# Editing a minibinder against a Clostridiales transcriptional repressor

The target was a transcriptional repressor from Clostridiales bacterium.

Target sequence: MGKERNTRQKEVIIKFLKENECKHLSISDIKSVLGNEIGLTTIYRIINALIAQGSVIKIPLSNAQGYCYQYNSDCKKRSDHYHLMCEKCGKLIHFDSEELNKTCSEALKKQNFEIDSGKITILGTCGDCRENRK

Starting binder sequence: NPPRRRVTEDEMFEFLLRNLEELAPEYDEDERDEIGDEAMEEIFPRIRDREFESEEAAFEYFEAHFREVLAEYRRRRAQ

Backbone model:
């Protein structure tokens, strides 16, 4: 009984995240749409499970006031890639760079500091938003 | 001394989820989620705007009041 309900709730959350994969979604955003059907504790629990599976990316907000969540359409992506985020539309792009890898390696070598590269998000403007710039 | 700060809703839910099964082992996952929602609704407004000596102090406050929420939930289910 609980297993079947939990599976249905998980599918609803995944569908919502996929439909909004280009946006910064907070738990509040998810609650505002799904809160009549799914309680906050359930939302947090399922989101955490999806993060553990690699299906959802947890992104800290730059002002340290919380997190946003985004569906990872490539569940096989490793956590050692970087993210680019459009400040205008919230689009998240997976980005690999040998130069950034070298920079992270230098931090470890020279400063004995291990940069958590999967948590690096570089802010900018995506191509679509640049073309619509006024 | 660690700096005094406010605990966010995200931080309280993370604490709750790490400890919910241990605090309410007799209930299934759906029931524990209901208890969690009741606990956050009842307790977090008392924490939200308050600065604590540490995260541990805020969590201890939450846990103490959580046991009251759990006791009330058990009473309703026993009827």
């Amino acid at each position: 009984m609980g297993k079947e309900r939990n599976t249905r709730q998980k599918e609803v959350i995944i569908k919502f995240l996929k439909e909004n994969e280009c946006k910064h979604l907070s738990i509040s955003d998810i609650k505002s749409v799904l809160g009549n059907e799914i309680g906050l504790t359930t939302i947090y629990r399922i989101i955490n499970a999806l993060i553990a599976q690699g299906s959802v990316i947890k992104i800290p907000l730059s002002n340290a006031q919380g997190y946003c969540y985004q569906y990872n359409s490539d569940c096989k992506k490793r956590s050692d890639h970087y993210h680019l985020m459009c400040e205008k539309c919230g689009k998240l792009i997976h980005f690999d760079s040998e130069e950034l890898n070298k920079t992270c390696s230098e931090a470890l070598k020279k400063q004995n500091f291990e940069i958590d590269s999967g948590k690096i998000t570089i802010l900018g403007t995506c191509g679509d938003c640049r073309e619509n710039r006024k | 001394n660690p700096p005094r700060r406010r605990v966010t809703e995200d931080e309280m839910f993370e604490f709750l989820l790490r400890n919910l099964e241990e605090l309410a082992p007799e209930y299934d996952e759906d029931e524990r989620d209901e208890i969690g929602d009741e606990a956050m609704e009842e307790i977090f407004p008392r924490i939200r705007d308050r600065e604590f000596e540490s995260e541990e102090a805020a969590f201890e406050y939450f846990e103490a009041h959580f046991r009251e929420v759990l006791a009330e939930y058990r009473r309703r289910r026993a009827q």

Every structure and outcome here came from computational prediction, with nothing measured in a laboratory.

## 1. Phe13Trp and Asp30Leu

Phe13Trp with Asp30Leu, set against the starting design as template, left the predicted binding advantage with the template. In binder helix 1, Trp13 lay against the same target residues as the smaller phenylalanine: Leu40, Thr41 and Tyr44. In helix 2, Leu30 gave up a salt bridge to target Arg5 for contact with Gly2. The lost charge pair or the added bulk may have been responsible.

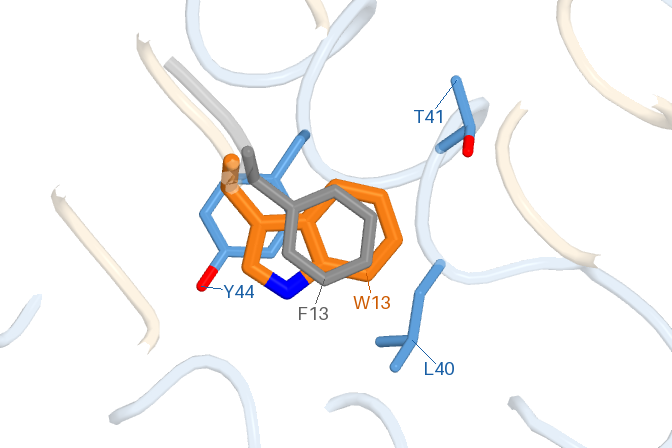
Phe13Trp beside target Leu40, Thr41 and Tyr44, with the old side chain gray, the new one orange and target residues blue. In every panel, a dashed line is a polar contact in that particular model; the discussion ignores those that don't recur across predictions.

## 2. Asp10Lys and Asp33Phe

According to the model, Asp10Lys with Asp33Phe likely diminished binding greatly. In the template, Asp10 of helix 1 hydrogen-bonded to target Tyr44, while Asp33 of helix 2 hydrogen-bonded to target Thr42 and formed a salt bridge with Arg45. The variant could not be placed reliably, so its contacts were unknown, although phenylalanine could have supplied neither polar link.

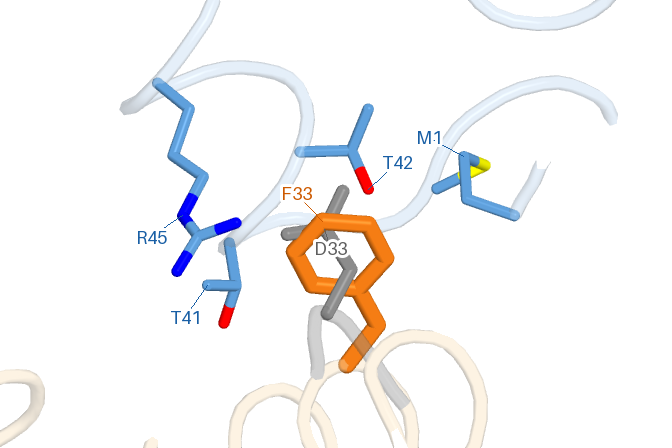
Asp33Phe with target Thr41, Thr42 and Arg45.

## 3. Phe13Leu and Glu14Asp

After Phe13Leu and Glu14Asp, both in helix 1, the predicted interface was plausibly more stable, and this variant became the template. Leu13 retained target Leu40 and Tyr44 but no longer reached Thr41. Asp14 kept glutamate's salt bridge to target Lys58 and added packing and a hydrogen bond with Tyr44, whose bond to the side chain of binder Asp10 disappeared. The two smaller side chains may have let the helix settle better around that tyrosine.

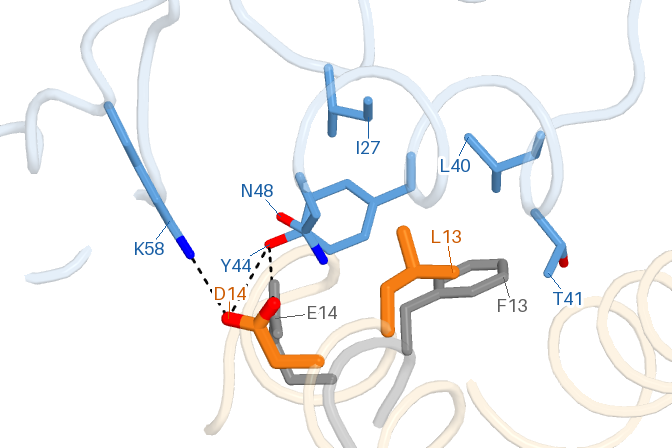
Phe13Leu and Glu14Asp with target Leu40, Thr41, Tyr44 and Lys58.

## 4. Asp10Glu and Glu11Thr

Introduced into this binder, Asp10Glu and Glu11Thr were predicted to impair binding. Asp10 now rested against target Ile27, Tyr44 and Tyr67, hydrogen-bonding to Tyr69 and, through its own backbone, to Tyr44. Glu10 kept only the Ile27 contact and the Tyr69 bond, suggesting that side-chain length mattered even with the charge preserved. Binder position 11 had no consistent target contact either way, though threonine could have destabilized helix 1.

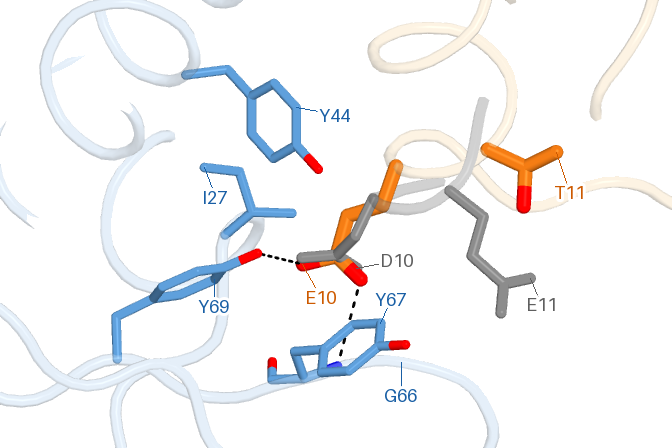
Asp10Glu and Glu11Thr with target Ile27, Tyr44, Tyr67 and Tyr69.

## 5. Leu17Trp and Asp30Ser

Between the template and the variant carrying Leu17Trp and Asp30Ser, predicted binding favored the template. Trp17 in helix 1 preserved leucine's contacts with target Tyr44 and Arg45 and also reached Asn48. Ser30 replaced the salt bridge to target Arg5 with a hydrogen bond. The larger ring may have fitted poorly, or its extra contact may have failed to repay the lost charge attraction.

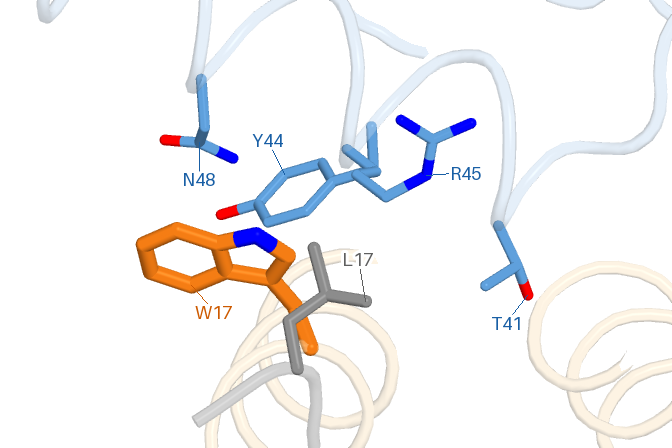
Leu17Trp with target Tyr44, Arg45 and Asn48.

## 6. Glu9Gln and Leu13Arg

The model indicated that Glu9Gln with Leu13Arg likely weakened binding severely. Glu9 in helix 1 had formed a salt bridge with target Lys31, whereas Gln9 only grazed Tyr44. Arg13 still met target Leu40 and Tyr44 and added a hydrogen bond to Thr41, but binder Asp14 lost its hold on Tyr44, and binder Asp10 exchanged its Tyr69 bond for one to Tyr44. A long, charged side chain in a largely nonpolar site may have unsettled its neighbors.

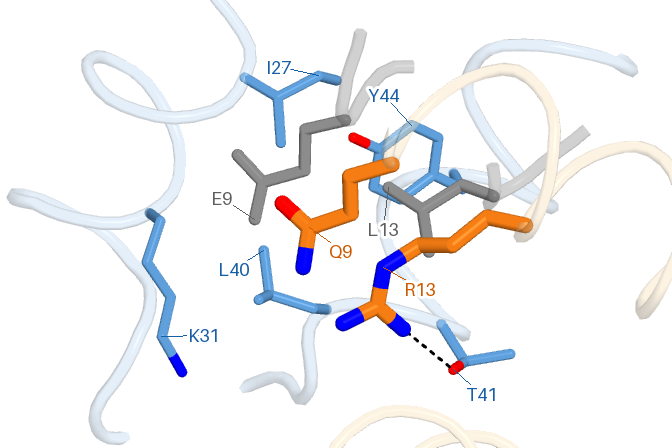
Leu13Arg and Glu9Gln with target Lys31, Leu40, Thr41 and Tyr44.

## 7. Glu9Leu and Glu29Gln

With Glu9Leu and Glu29Gln, the modelled interface was plausibly more stable, making this variant the new template. Leu9 traded the salt bridge with target Lys31 for hydrophobic contact with Ile27. Gln29 in helix 2 stayed against target Arg45 without the former charge pairing, and binder Leu16 gained contact with target Thr41. Exposed salt bridges often contribute little because water competes for the charges, so the new packing may have outweighed both losses.

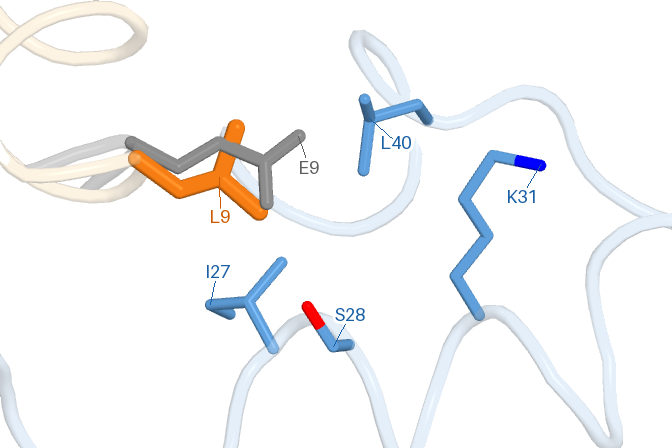
Glu9Leu with target Ile27, Ser28, Lys31 and Leu40.

## 8. Asp14Tyr and Asp37Leu

Once added to the binder, Asp14Tyr and Asp37Leu sharply impaired predicted binding. Asp14 had been hydrogen-bonded to target Tyr44, although its Lys58 salt bridge was absent from this template. Asp37 in helix 2 had gripped target Thr41 through hydrogen bonds involving both side chains and backbones. No trustworthy arrangement emerged for the variant, perhaps because a polar anchor on each helix was replaced at once.

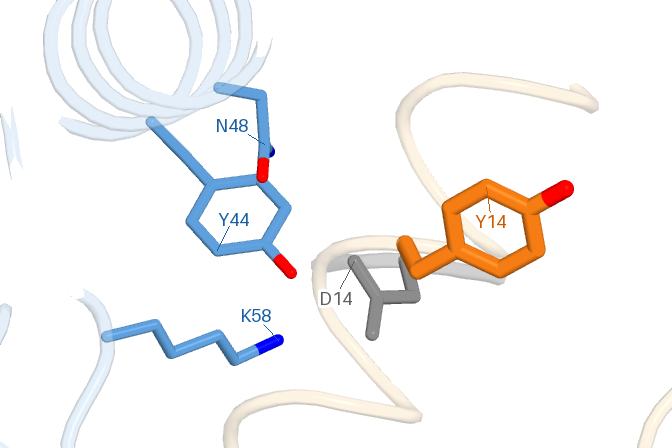
Asp14Tyr with target Tyr44, Asn48 and Lys58.

## 9. Thr8Asn and Met40Ile

Thr8Asn with Met40Ile held the predicted binding advantage over the template and replaced it. In the loop before helix 1, Thr8 had rested on target Gln65 and Gly66, while Asn8 only brushed these and Ala64. In helix 2, binder Met40 had no lasting target contact, but Ile40 packed against the target's Leu40. That hydrophobic contact offered a possible explanation, although neither edit was tested alone.

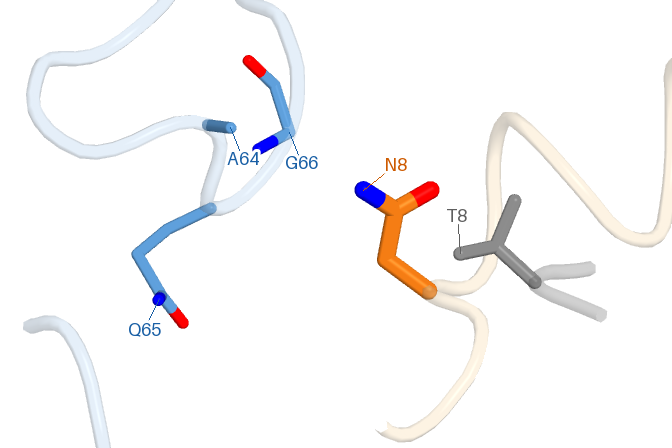
Thr8Asn with target Ala64, Gln65 and Gly66.

## 10. Arg5Tyr and Asp14Phe

Judging by the model, Arg5Tyr with Asp14Phe likely reduced binding. Binder position 5, in a loop, made no regular target contact with either side chain. Phe14 could not reproduce aspartate's hydrogen bond to target Tyr44 and made only glancing contact with it. That loss was the likelier cause, since a neighboring aromatic ring did not translate into close packing.

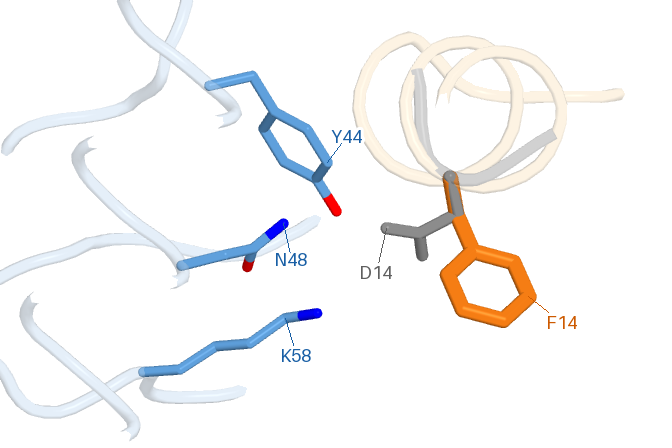
Asp14Phe with target Tyr44, Asn48 and Lys58.

## 11. Leu13Ile and Asp14Glu

Following Leu13Ile and Asp14Glu, the computed interface was plausibly far less stable. Ile13 still met target Leu40 and Tyr44, and Glu14 kept the Tyr44 interactions while adding a salt bridge to Lys58. Binder Ile40 lost contact with target Leu40, but binder Leu9 and Asp37 gained it. These contacts did not explain so large a drop.

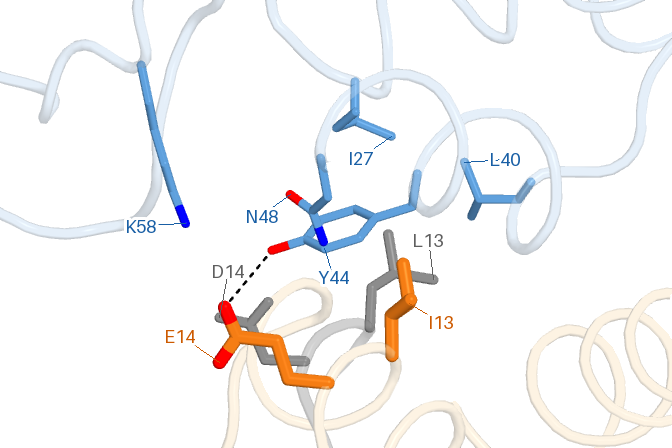
Asp14Glu and Leu13Ile with target Ile27, Leu40, Tyr44 and Lys58.

## 12. Asp10Val and Asp14Ile

Placed in helix 1, Asp10Val and Asp14Ile were predicted to impair binding heavily. The template's aspartates had hydrogen-bonded to target Tyr69 and Tyr44, respectively, which neither hydrocarbon side chain could do. The model found no dependable binding position. Both replacements also branch close to the backbone, a shape less comfortable in helices than leucine's.

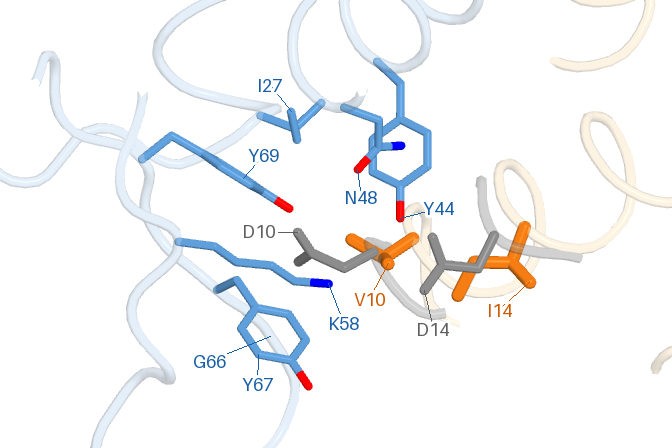
Asp10Val and Asp14Ile with target Tyr44, Tyr67 and Tyr69.

## 13. Asp10Asn and Leu13Val

Against Asp10Asn with Leu13Val, the template had a large advantage in predicted binding. The variant's placement was too uncertain for its contacts to be read. Asparagine has aspartate's size but, being neutral, might have accepted target Tyr69's hydrogen bond less strongly. Valine might have been too short to span target Leu40 and Tyr44 as leucine had.

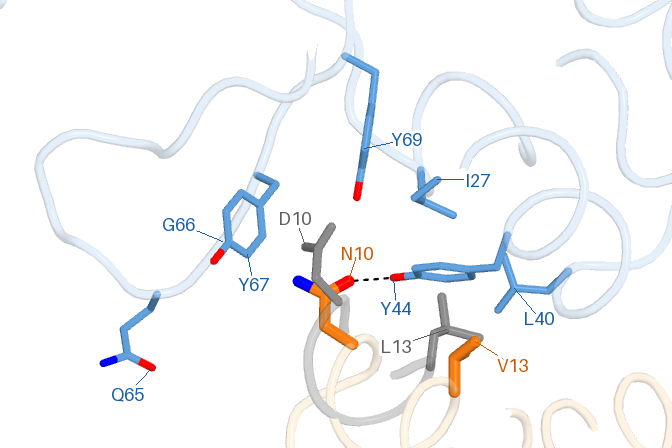
Asp10Asn and Leu13Val with target Leu40, Tyr44, Tyr67 and Tyr69.

## 14. Asp10Ile and Gln29Tyr

By the model's account, Asp10Ile with Gln29Tyr likely diminished binding markedly. Ile10 lay against target Ile27 and Tyr44, without the hydrogen bonds to Tyr44 and Tyr69 or the Tyr67 contact. Tyr29 failed to maintain glutamine's contact with target Arg45. Binder Leu9 switched from target Ile27 to Leu40, which binder Ile40 no longer met, suggesting that the disturbance spread beyond the edited positions.

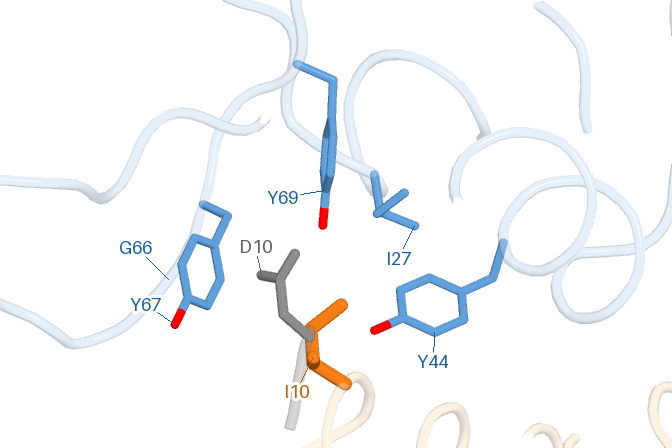
Asp10Ile with target Ile27, Tyr44, Tyr67 and Tyr69.

## 15. Gly36Trp and Ile40Met

The predicted interface after Gly36Trp and Ile40Met, both in helix 2, was plausibly much less stable. Trp36 pressed against target Thr41, which glycine had only skimmed, and binder Met40 this time contacted target Leu40. Despite other new contacts, binder Asp33 lost target Thr42 and binder Leu17 lost target Arg45. The large ring may have levered the helices out of their earlier seating.

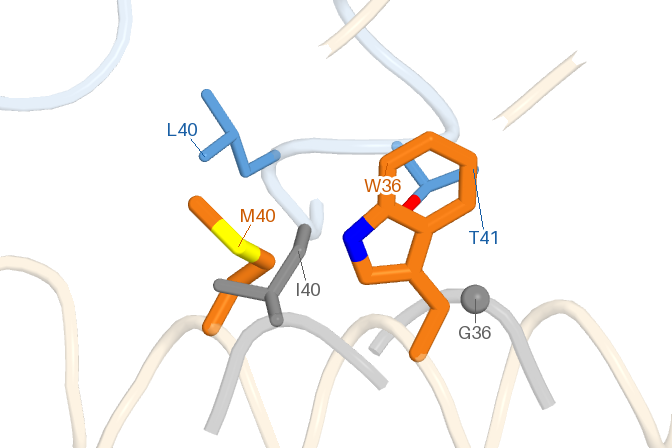
Ile40Met and Gly36Trp with target Leu40 and Thr41.

## 16. Asp30Asn and Gly36Asn

In this binder, Asp30Asn and Gly36Asn greatly impaired modelled binding. Neutral Asn30 lost the salt bridge and scarcely reached target Arg5. Asn36 packed against target Thr41 and hydrogen-bonded to it, but binder Asp33 again lost its Thr42 bond and binder Leu17 its Arg45 contact. The repetition suggested that a side chain at binder position 36 could disturb the fit, possibly compounding the lost charge.

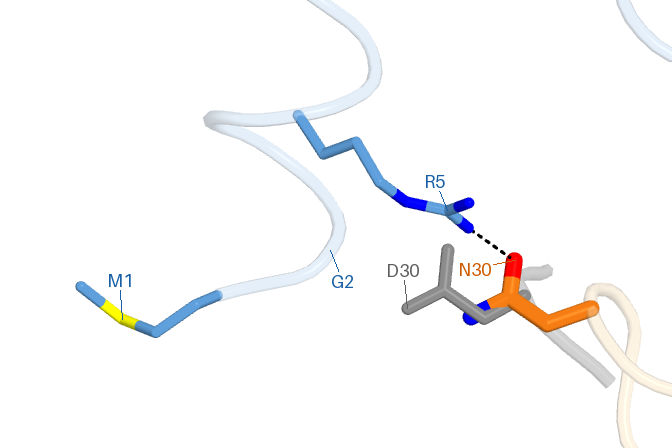
Asp30Asn with target Met1, Gly2 and Arg5.

## 17. Asp10Phe and Leu13Met

Comparing Asp10Phe plus Leu13Met with the template gave the template a wide lead in predicted binding. Phe10 lay against target Gly66, Tyr67 and Tyr69 but made neither of Asp10's hydrogen bonds, while Met13 kept leucine's partners. Binder Leu9, Asp14 and Leu17 lost their packing with target Ile27, Tyr44 and Arg45, respectively. Accommodating the ring may have loosened much of helix 1.

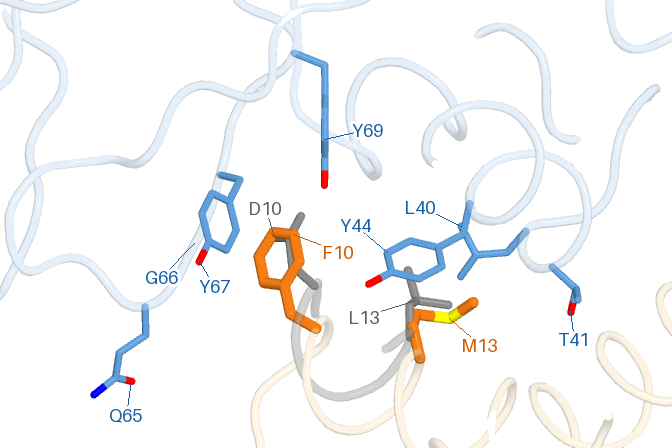
Asp10Phe and Leu13Met with target Leu40, Tyr44, Gly66, Tyr67 and Tyr69.

## 18. Leu9Ala and Leu17Lys

The model suggested that Leu9Ala with Leu17Lys likely weakened binding substantially. The small Ala9 hardly reached target Ile27. Lys17 kept target Tyr44 but exchanged Arg45 for Asn48, possibly because the two positive charges repelled each other. Binder Ile40 also lost target Leu40, so hydrophobic packing thinned on both helices.

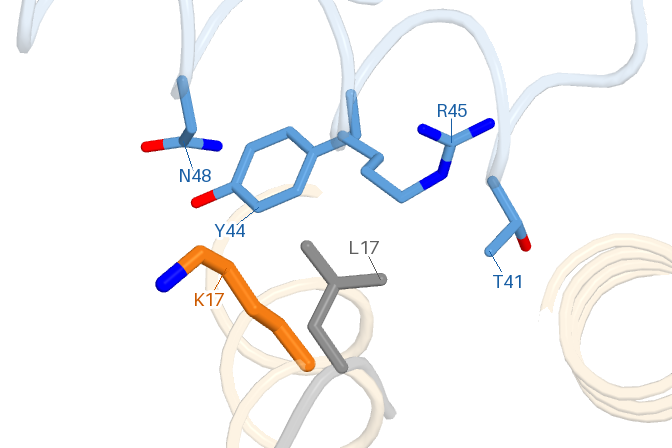
Leu17Lys with target Tyr44, Arg45 and Asn48.

## 19. Asp10Trp and Gly36Thr

With Asp10Trp and Gly36Thr, the computed interface was plausibly far less stable. Trp10 contacted target Ile27, Leu40 and Tyr44 but lost both hydrogen bonds, while Thr36 leaned against target Thr41. Binder Leu9 and Ile40 lost their hydrophobic partners, and the backbone of binder Asp37 no longer bonded to Thr41. The added bulk seemed to displace existing interactions.

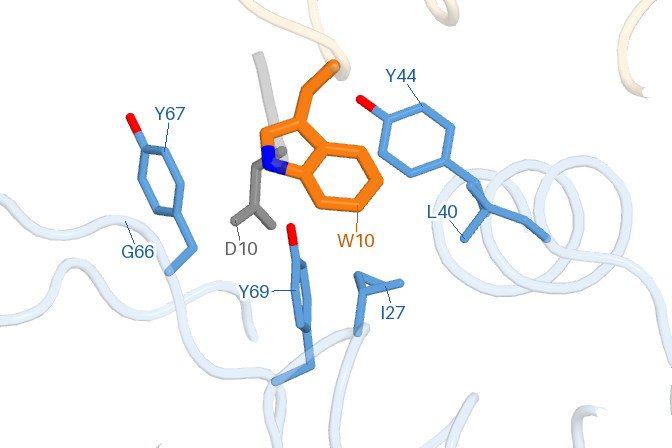
Asp10Trp with target Ile27, Leu40, Tyr44 and Tyr69.

## The best design

Variant 9 was the best overall, carrying Thr8Asn, Glu9Leu, Phe13Leu, Glu14Asp, Glu29Gln and Met40Ile. Its interface was confidently modelled, and its predicted binding was far better than that of the starting design.

Final binder sequence: NPPRRRVNLDEMLDFLLRNLEELAPEYDQDERDEIGDEAIEEIFPRIRDREFESEEAAFEYFEAHFREVLAEYRRRRAQ

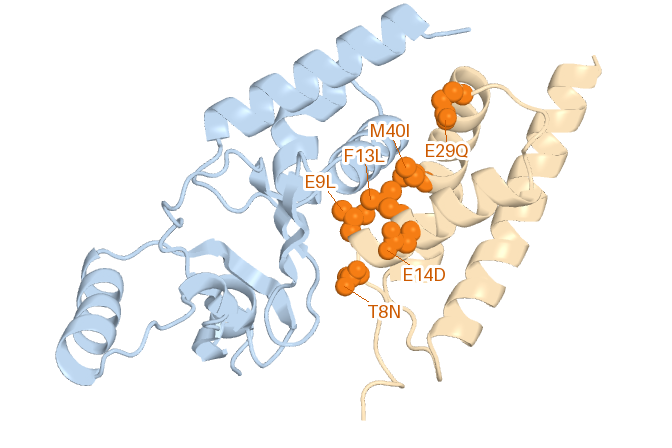
The final complex, with the target pale blue, the binder pale orange and side chains differing from the start shown as orange spheres.

## What this target wants from a binder

The predictions favored medium-sized hydrophobic side chains interspersed with short acidic ones, although paired edits left each position's preference an inference. On binder helix 1, Leu9 covered target Ile27, Leu13 met Leu40 and Tyr44, and Leu17 lay against Tyr44 and Arg45. Between them, Asp10 hydrogen-bonded to target Tyr69 and, through its backbone, to Tyr44, while Asp14 also bonded to Tyr44. Every variant replacing Asp10 fared worse, even with glutamate or asparagine.

On binder helix 2, the favored design paired Asp30 with target Arg5, Asp33 with Thr42 and Arg45, and Asp37 with Thr41. Binder Ile40 added hydrophobic contact with target Leu40, and neutral Gln29 sufficed beside Arg45. Glycine was preferred at binder position 36, probably because it left room for Thr41.

The predictions argued against replacing these aspartates, introducing large rings into the interface, putting positive charges at binder positions 10, 13 or 17, and changing the size or branching of Leu13. New contacts often accompanied poorer predicted binding, especially when they came at the expense of the existing hydrogen bonds and packing.